# Substitutions in a minibinder against a GntR family transcriptional regulator

The target is a bacterial transcriptional regulator of the GntR family.

Target sequence: MVYCIQYTGGDEGISLGKVERDEPLNQKVYRVIKEAILKGELEGGSRLVETQLASQLGTSRTPVREAIRRLAVEGLVELIPNQGAFVTKFSLKDIENVFQIRSVLEGLAVKLFAKRCGAEEIENLKRKLERMKKVAEERDVIAYSELDAEFHRFIWFSSGNERLSRMLESIVSYINTYRLRSLYITGVMEKSLEDHEKILELIIQRKAKEVEELMRLHVEGVLWRISEMGREEL

Starting binder sequence: GDRDRDRDEDRARERIRLEYYQGDIKLVINSKLEKLRDKLSEEEIAEIYNELAERVEKTENQEELKAVFKEAKAEIKELAQ

Co-folded model of the target and the binder:
Amino acid sequence: MVYCIQYTGGDEGISLGKVERDEPLNQKVYRVIKEAILKGELEGGSRLVETQLASQLGTSRTPVREAIRRLAVEGLVELIPNQGAFVTKFSLKDIENVFQIRSVLEGLAVKLFAKRCGAEEIENLKRKLERMKKVAEERDVIAYSELDAEFHRFIWFSSGNERLSRMLESIVSYINTYRLRSLYITGVMEKSLEDHEKILELIIQRKAKEVEELMRLHVEGVLWRISEMGREEL
Amino acid sequence: GDRDRDRDEDRARERIRLEYYQGDIKLVINSKLEKLRDKLSEEEIAEIYNELAERVEKTENQEELKAVFKEAKAEIKELAQ
Repeated sequence: MVYCIQYTGGDEGISLGKVERDEPLNQKVYRVIKEAILKGELEGGSRLVETQLASQLGTSRTPVREAIRRLAVEGLVELIPNQGAFVTKFSLKDIENVFQIRSVLEGLAVKLFAKRCGAEEIENLKRKLERMKKVAEERDVIAYSELDAEFHRFIWFSSGNERLSRMLESIVSYINTYRLRSLYITGVMEKSLEDHEKILELIIQRKAKEVEELMRLHVEGVLWRISEMGREEL
Repeated sequence: GDRDRDRDEDRARERIRLEYYQGDIKLVINSKLEKLRDKLSEEEIAEIYNELAERVEKTENQEELKAVFKEAKAEIKELAQ
């Protein structure tokens, strides 16, 4: 049985108010809470109260508790003994530290990918890149961000290093918010597309060390651009 | 030999670094100039951008690039007054 794509209750789409009973209930609750955290609707540092979230979502406490525990494993929630669950609050320093780690790990992933990938994997990236080009022409930042994440994740999981892909998956969730913010800056989406085209070209040429370097710069550049364009100069 | 390949790879990485930052810096320059549309025409912005971008593209190392970027930021700040 595929997941139910139609929600009980008529033509309305997904709402933060209620989650209908169907097979993927736990997944829907998890996704709704995760999206609320990433969008800032659940503010960093705020307490997550299971009964309040369950009431707002129209569900029992059990799927909410499971979602909170899952988000804690992912680092988006902090479980503090005797105090409860809180949305993780990251300092600017924490964000910088995460980008430093991610840049190195993604660099290694694409280096390994470039050494081992075959024609099918290269064709997969070409198709993803073509989809990115189309949504960039449409100026659809949300769709572009989703395809960007798919491009990167495909490389991680095709790198041949399962520990590496698990590490990247565990640290990446909230960084996507910073990527999304940067893509709204004039010209950034086009630069990002150019970067991805160069990355693919280096992969095809099997220039593993070069593509490792370009990927590191590509990941690191997100924070630098936000700093240069998003605040007054120091 | 292997030593020749290592030097070629180091130069290739340095080239990638320079070209990446040249691209990012031109992007930042354009973004800062676009914020001056209340003071400058579209044609004036394009002319200033092209001059600054050419100076960026002519740099041959990171130190030169940083210096050109610092100069460009100061020039754009002067226009904002």

Every structure and outcome here reflects a computed prediction, not a laboratory measurement.

## Step 1: Ala12 to His and Asp24 to Gln

Substituted residues always belong to the binder, and their contact partners to the target. In the binder's first helix, Ala12 rests against Glu210, while Asp24 forms salt bridges with Lys191 and Arg225 and lies against Trp224.

The modelled interface holds level, so the starting design remains the reference, the best design so far. His12 still meets Glu210. Gln24 hydrogen-bonds to Arg225 and the Gly221 backbone, which may offset the lost salt bridges.

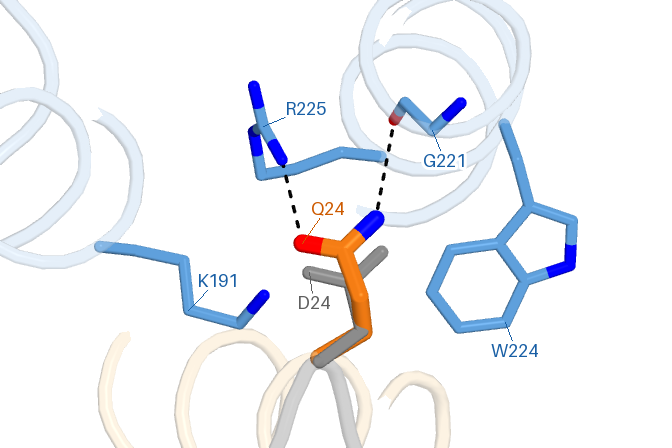
Asp24 to Gln beside target Lys191, Gly221, Trp224 and Arg225, with the old side chain gray, the new one orange and target residues blue. Each close-up shows one of several predicted models, with close polar atoms joined by dashes; a bond that most other predictions lack is treated as absent in the text.

## Step 2: Arg17 to Lys and Lys35 to Glu

Arg17 pairs with Glu213 and leans on Leu217, whereas Lys35 only grazes Met229.

The modelled interface deteriorates, and both substitutions are dropped. Lys17 keeps Leu217 but loses the salt bridge, perhaps through shorter reach. Glu35 finds no lasting partner, and its charge may suit this acidic end of the target poorly.

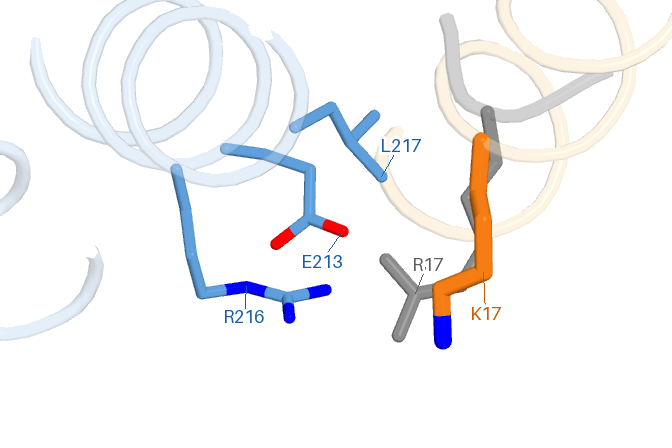
Arg17 to Lys, with target Glu213, Arg216 and Leu217.

## Step 3: Ile16 to Val and Lys73 to Glu

Ile16 sits against Glu210 and Leu214. Lys73, in the binder's third helix, forms a salt bridge with Glu228.

A large deterioration of the modelled interface follows, and the reference stands. Val16 merely brushes Glu213 and Leu217, and Glu73 has no stable contact. Reduced nonpolar packing and repulsion from Glu228 could each contribute.

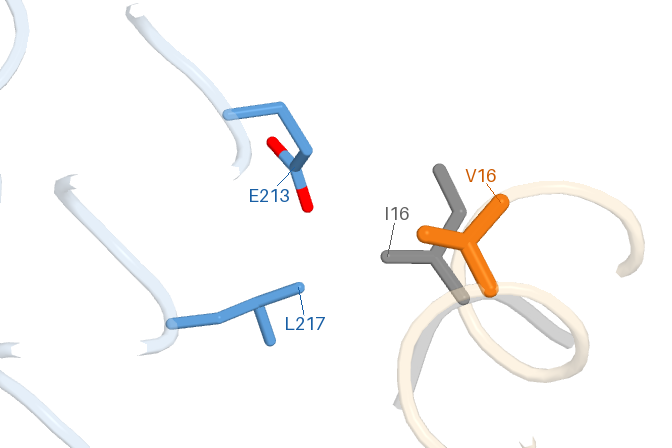
Ile16 to Val, with target Glu213 and Leu217 and the old binder superimposed on the new pose.

## Step 4: Ala12 to Glu and Val28 to Ser

Ala12 touches Glu210, and Val28 nestles among Trp224, Glu228 and Met229.

With no appreciable change in the modelled interface, neither substitution is kept. Glu12 stays against Glu210 despite their like charges. Ser28 loses Trp224 but hydrogen-bonds to Glu228, which also gains a salt bridge from binder Lys32. These polar contacts may compensate for the lost packing.

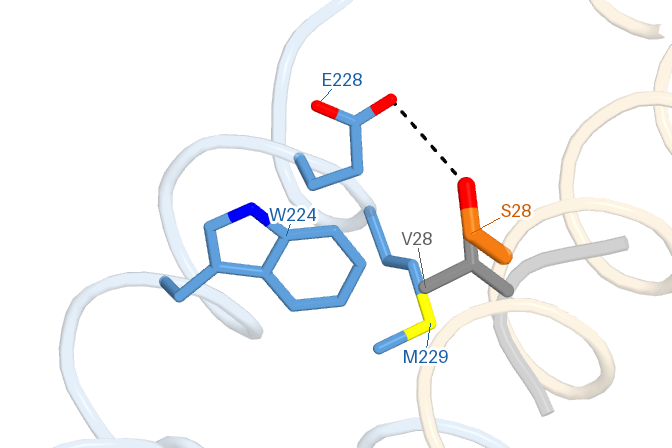
Val28 to Ser, with target Trp224, Glu228 and Met229.

## Step 5: Arg13 to Lys and Tyr20 to Leu

Arg13 lies against Glu213. Tyr20 contacts Asp195, Leu217 and His218, and hydrogen-bonds to Arg225 and the Leu217 backbone.

The modelled interface is essentially unchanged, as is the reference. Lys13 reaches Lys209 as well as Glu213, while Leu20 retains only its packing with Leu217. Tyrosine's wider network thus appears to add little net benefit.

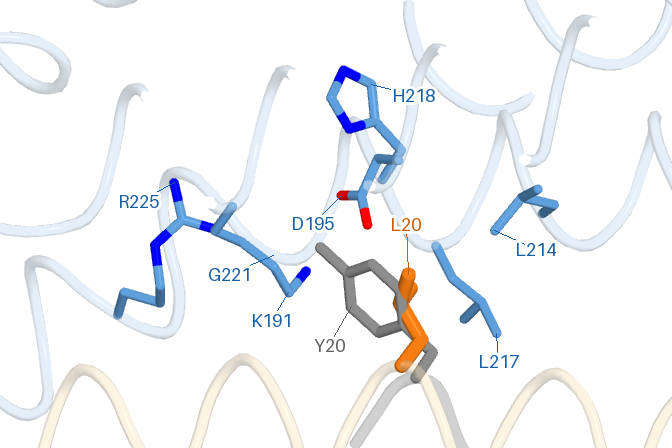
Tyr20 to Leu, with nearby target residues including Asp195, Leu217, His218 and Arg225.

## Step 6: Leu27 to Val and Glu34 to Leu

Leu27 touches Gly187, Val188, Lys191 and Met229. Glu34, farther along the same helix, has no consistent partner.

The modelled interface improves, and this design becomes the reference. Val27 gives up only Met229, while Leu34 settles against Thr186 in a target loop. Nonpolar contact with that loop plausibly extends the interface, although the two substitutions cannot be credited separately.

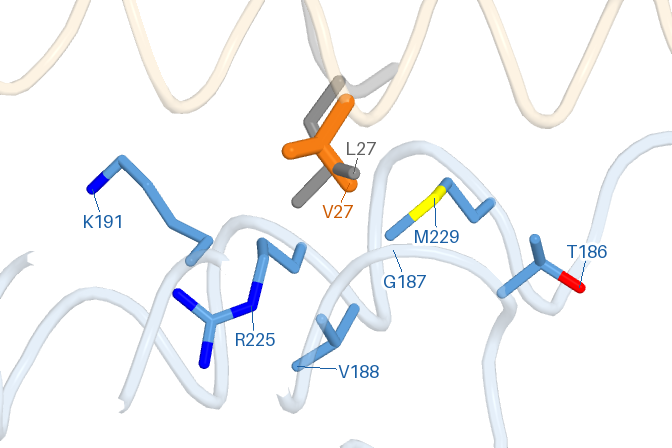
Leu27 to Val, with nearby target residues including Gly187, Val188, Lys191 and Met229.

## Step 7: Ile16 to Met and Lys35 to Gln

Ile16 contacts Glu210 and Leu214, and in this reference Lys35 hydrogen-bonds to the Met229 backbone.

The pair leaves the modelled interface about where it was and is not retained. Met16 keeps isoleucine's partners and adds Glu213 and Leu217, while Gln35 only skims Met229. A flexible nonpolar chain seems acceptable at position 16, and any gain may be cancelled at position 35.

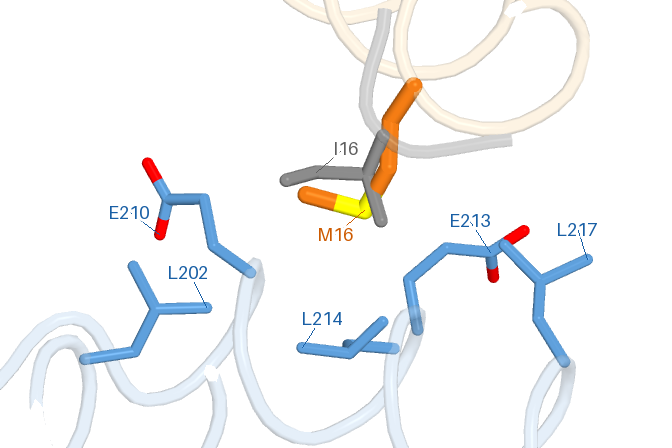
Ile16 to Met, with target Leu202, Glu210, Glu213, Leu214 and Leu217.

## Step 8: Tyr20 to His and Ser31 to Asn

Tyr20 lies among Asp195, Leu217 and His218, with hydrogen bonds to Arg225 and the Leu217 backbone. Ser31 touches Met229.

Here the modelled interface improves, and both substitutions enter the reference. His20 preserves the Leu217 packing and backbone bond, and now hydrogen-bonds to Lys191. Asn31 keeps Met229 and bonds to the Thr186 backbone. A compact polar ring and a further tie to the loop are both plausible contributors.

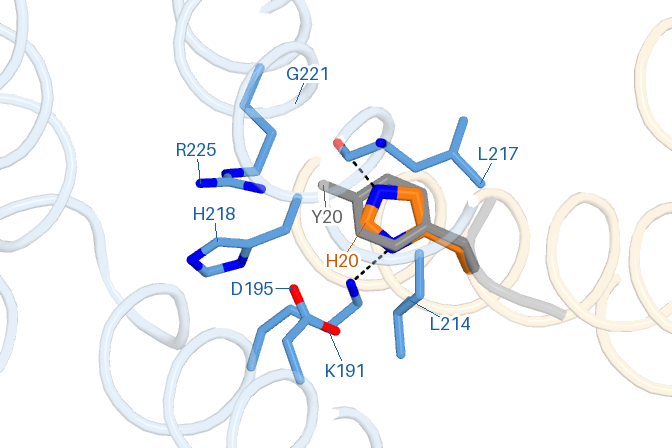
Tyr20 to His, with nearby target residues including Lys191, Asp195, Leu217 and Arg225.

## Step 9: Arg13 to Asn and Tyr21 to Ile

Arg13 now spans Lys209, Glu210 and Glu213, and Tyr21 rests on Leu217.

The modelled interface neither improves nor deteriorates, so the reference stays. Asn13 still meets both glutamates, while Ile21 makes no persistent contact. Neither the charge at position 13 nor the ring at position 21 appears essential.

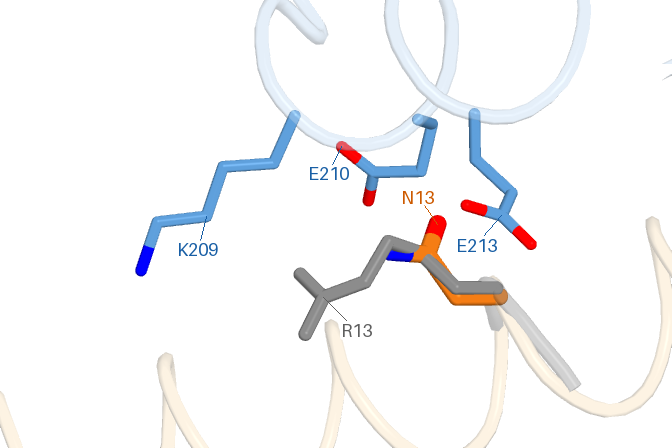
Arg13 to Asn, with target Lys209, Glu210 and Glu213.

## Step 10: Glu9 to Leu and Asp24 to Glu

Glu9 forms a salt bridge with Lys209. Asp24 pairs with Lys191 and Arg225 beside Trp224.

Little changes in the modelled interface, and the pair is set aside. Leu9 trades the salt bridge for packing against Lys209 and Glu210. Glu24 keeps its ionic partners and adds packing with Lys191 and Gly221, but approaches the like-charged Asp195, which may cancel any benefit.

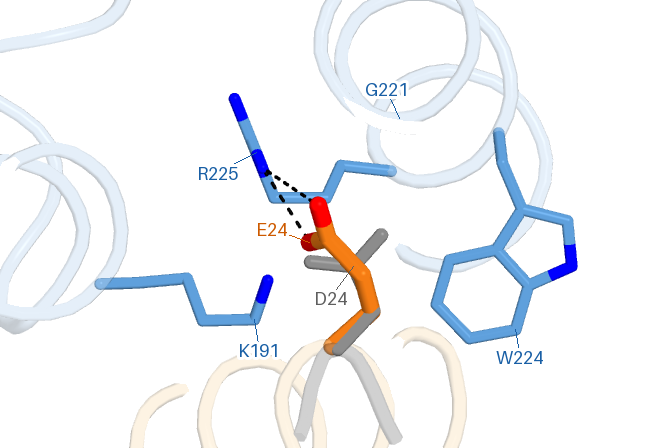
Asp24 to Glu, with target Lys191, Gly221, Trp224 and Arg225.

## Step 11: Arg13 to Trp and Leu34 to Lys

Arg13 lies across Lys209, Glu210 and Glu213, while Leu34 contacts Thr186.

The result is a deterioration of the modelled interface, and both are discarded. Trp13 makes no lasting contact, and neighbouring binder residues Glu9 and Ala12 lose theirs. The bulky ring probably suits this charged patch less well than arginine, lysine or asparagine. Lys34 still touches Thr186, though its charge could carry a cost.

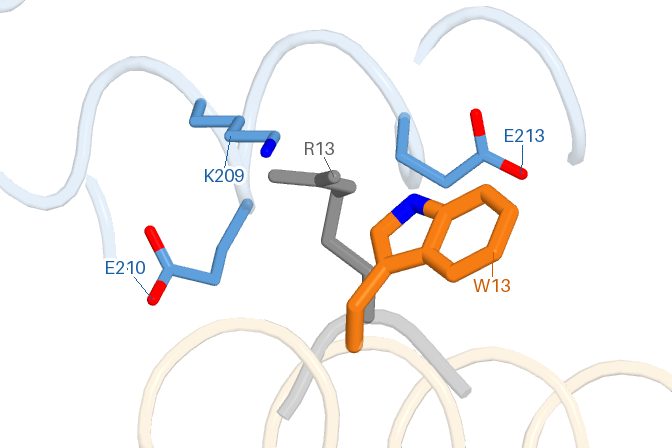
Arg13 to Trp, with target Lys209, Glu210 and Glu213.

## Step 12: Asp24 to Ser and Val28 to Leu

Asp24 bridges Lys191 and Arg225, and Val28 contacts Trp224, Arg225, Glu228 and Met229.

The modelled interface deteriorates, leaving the reference in place. Ser24 hydrogen-bonds to Arg225 but has no salt bridges, while Leu28 keeps valine's partners. Glutamine is tolerated without the charge, so serine may be too short to compensate. Crowding by leucine is also possible.

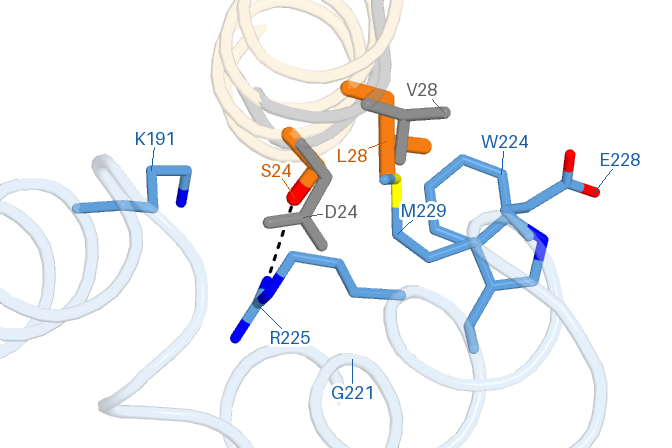
Asp24 to Ser and Val28 to Leu, with nearby target residues including Lys191, Trp224, Arg225 and Met229.

## Step 13: Ile16 to Tyr and Asp24 to Trp

Ile16 packs against Glu210 and Leu214, and Asp24 neutralizes charge between Lys191 and Arg225.

With these aromatic side chains the modelled interface deteriorates, and neither is adopted. Tyr16 leaves isoleucine's partners for Leu202. Trp24 spreads over Val188, Lys191, Gly221, Trp224 and Arg225 without salt bridges or hydrogen bonds. Broader contact apparently fails to make up for the lost polar pairing, the displaced packing at position 16, or both.

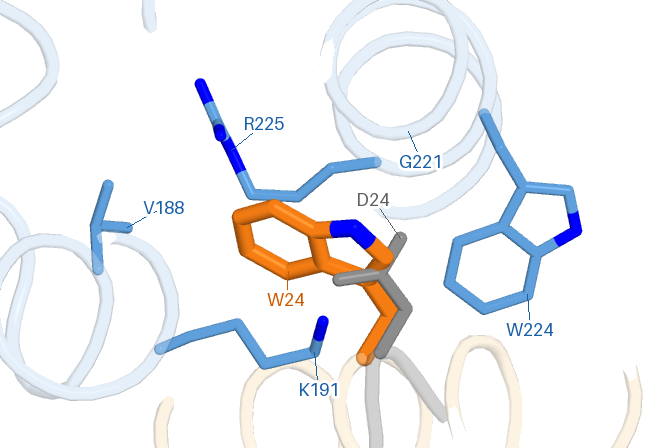
Asp24 to Trp, with target Val188, Lys191, Gly221, Trp224 and Arg225.

## Step 14: His20 to Leu and Lys73 to Tyr

His20 lies on Leu217 and hydrogen-bonds to its backbone and to Lys191. Lys73 pairs with Glu228, close to the like-charged Arg231.

Against the reference, which is retained, the modelled interface deteriorates. Leu20 meets Leu214 and Leu217 without hydrogen bonds, and Tyr73 exchanges the salt bridge for contact with Leu234. Leucine roughly matches tyrosine in step 5, so the loss may reflect an advantage specific to histidine, the missing Glu228 pairing, or both.

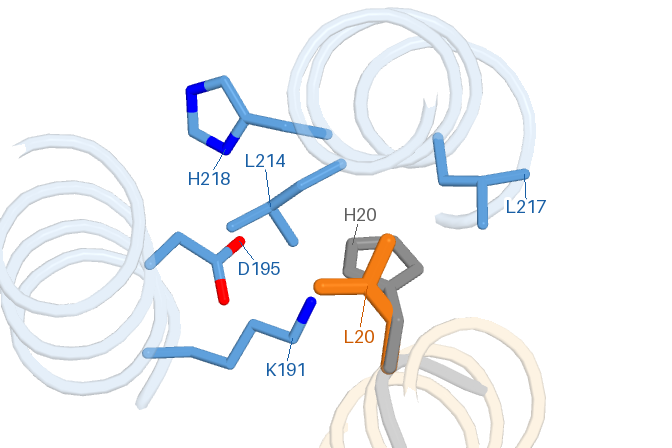
His20 to Leu, with target Lys191, Asp195, Leu214, Leu217 and His218.

## Step 15: Asp6 to Gln and Asp24 to Glu

Asp6 has no regular target contact, whereas Asp24 pairs with Lys191 and Arg225.

The modelled interface stays comparable, and the reference is unaltered. Gln6 also remains clear of the target. Glu24 again preserves the salt bridges while nearing Asp195, suggesting that either acid serves here.

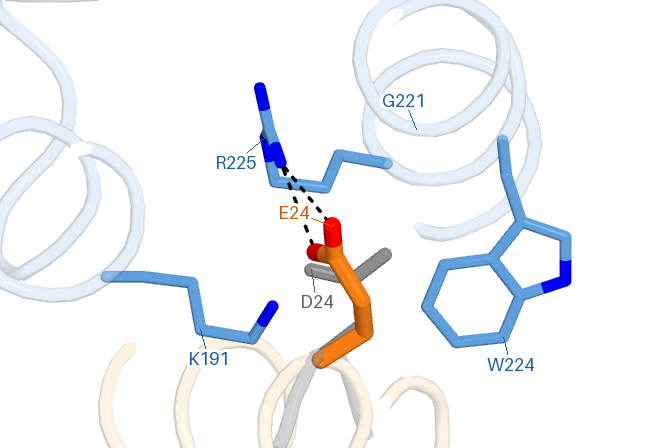
Asp24 to Glu, with target Lys191, Gly221, Trp224 and Arg225.

## Step 16: Glu9 to Leu and Tyr21 to Phe

Glu9 pairs with Lys209, and Tyr21 touches Leu217.

No clear shift appears in the modelled interface, so neither substitution is carried forward. Leu9 again lies against Lys209 and Glu210, and Phe21 keeps Leu217. Both the salt bridge and the tyrosine hydroxyl seem dispensable.

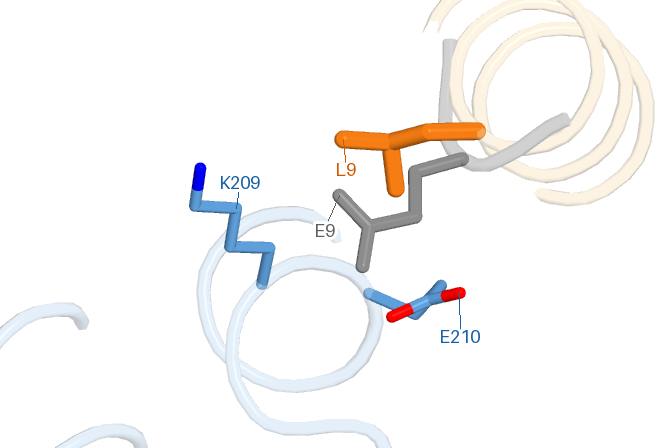
Glu9 to Leu, with target Lys209 and Glu210.

## Step 17: Ile25 to Leu and Leu34 to Phe

Ile25 rests against Trp224, and Leu34 against Thr186.

The modelled interface deteriorates, and the pair is rejected. Leu25 maintains contact with Trp224, but Phe34 has no stable partner. Loss of the loop contact is the more evident explanation, although a poorer fit at position 25 is not excluded.

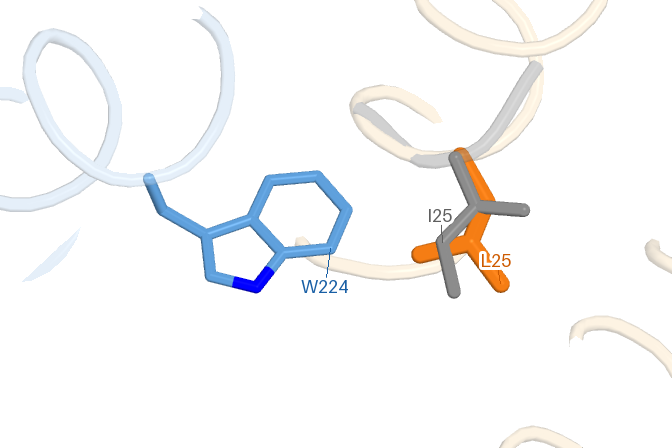
Ile25 to Leu, with target Trp224.

## The best design

The best design comes from step 8 and carries Tyr20 to His, Leu27 to Val, Ser31 to Asn and Glu34 to Leu. Its modelled interface improves greatly on the starting one and is predicted with confidence.

Final binder sequence: GDRDRDRDEDRARERIRLEHYQGDIKVVINNKLLKLRDKLSEEEIAEIYNELAERVEKTENQEELKAVFKEAKAEIKELAQ

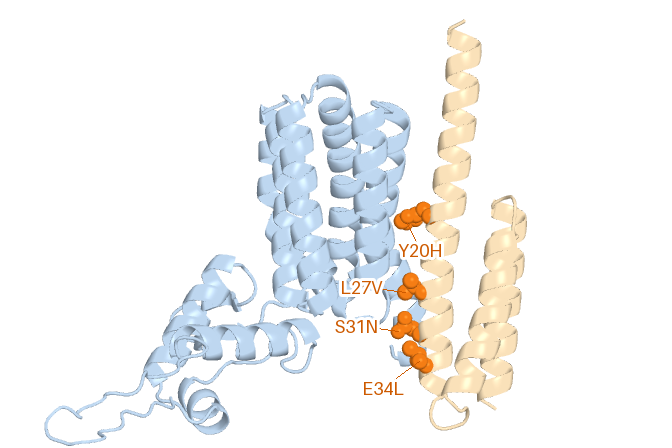
The final complex, with the target pale blue, the binder pale orange and side chains that differ from the start as orange spheres.

## What the predictions favor against this target

The binder's first helix carries most of the interface, supported by Phe69 and Lys73 near target Trp224 and Glu228. Because substitutions come in pairs, individual preferences are inferences.

At the centre, the predictions favor an acid or glutamine at binder position 24, facing target Lys191 and Arg225, and histidine at 20, bonding to Lys191 and the Leu217 backbone. Isoleucine or methionine at 16 covers Leu214, while small side chains suffice at 27 and 28. Asparagine at 31 and leucine at 34 engage the Thr186 loop. Arg17 and Lys73 are best kept, pairing with target Glu213 and Glu228. Binder positions 6, 9, 12 and 21 tolerate the replacements tried.

The predictions disfavor designs with new aromatic bulk at binder positions 13, 16, 24, 34 or 73, valine at 16, serine at 24, or acids at 35 and 73, near the target's glutamates.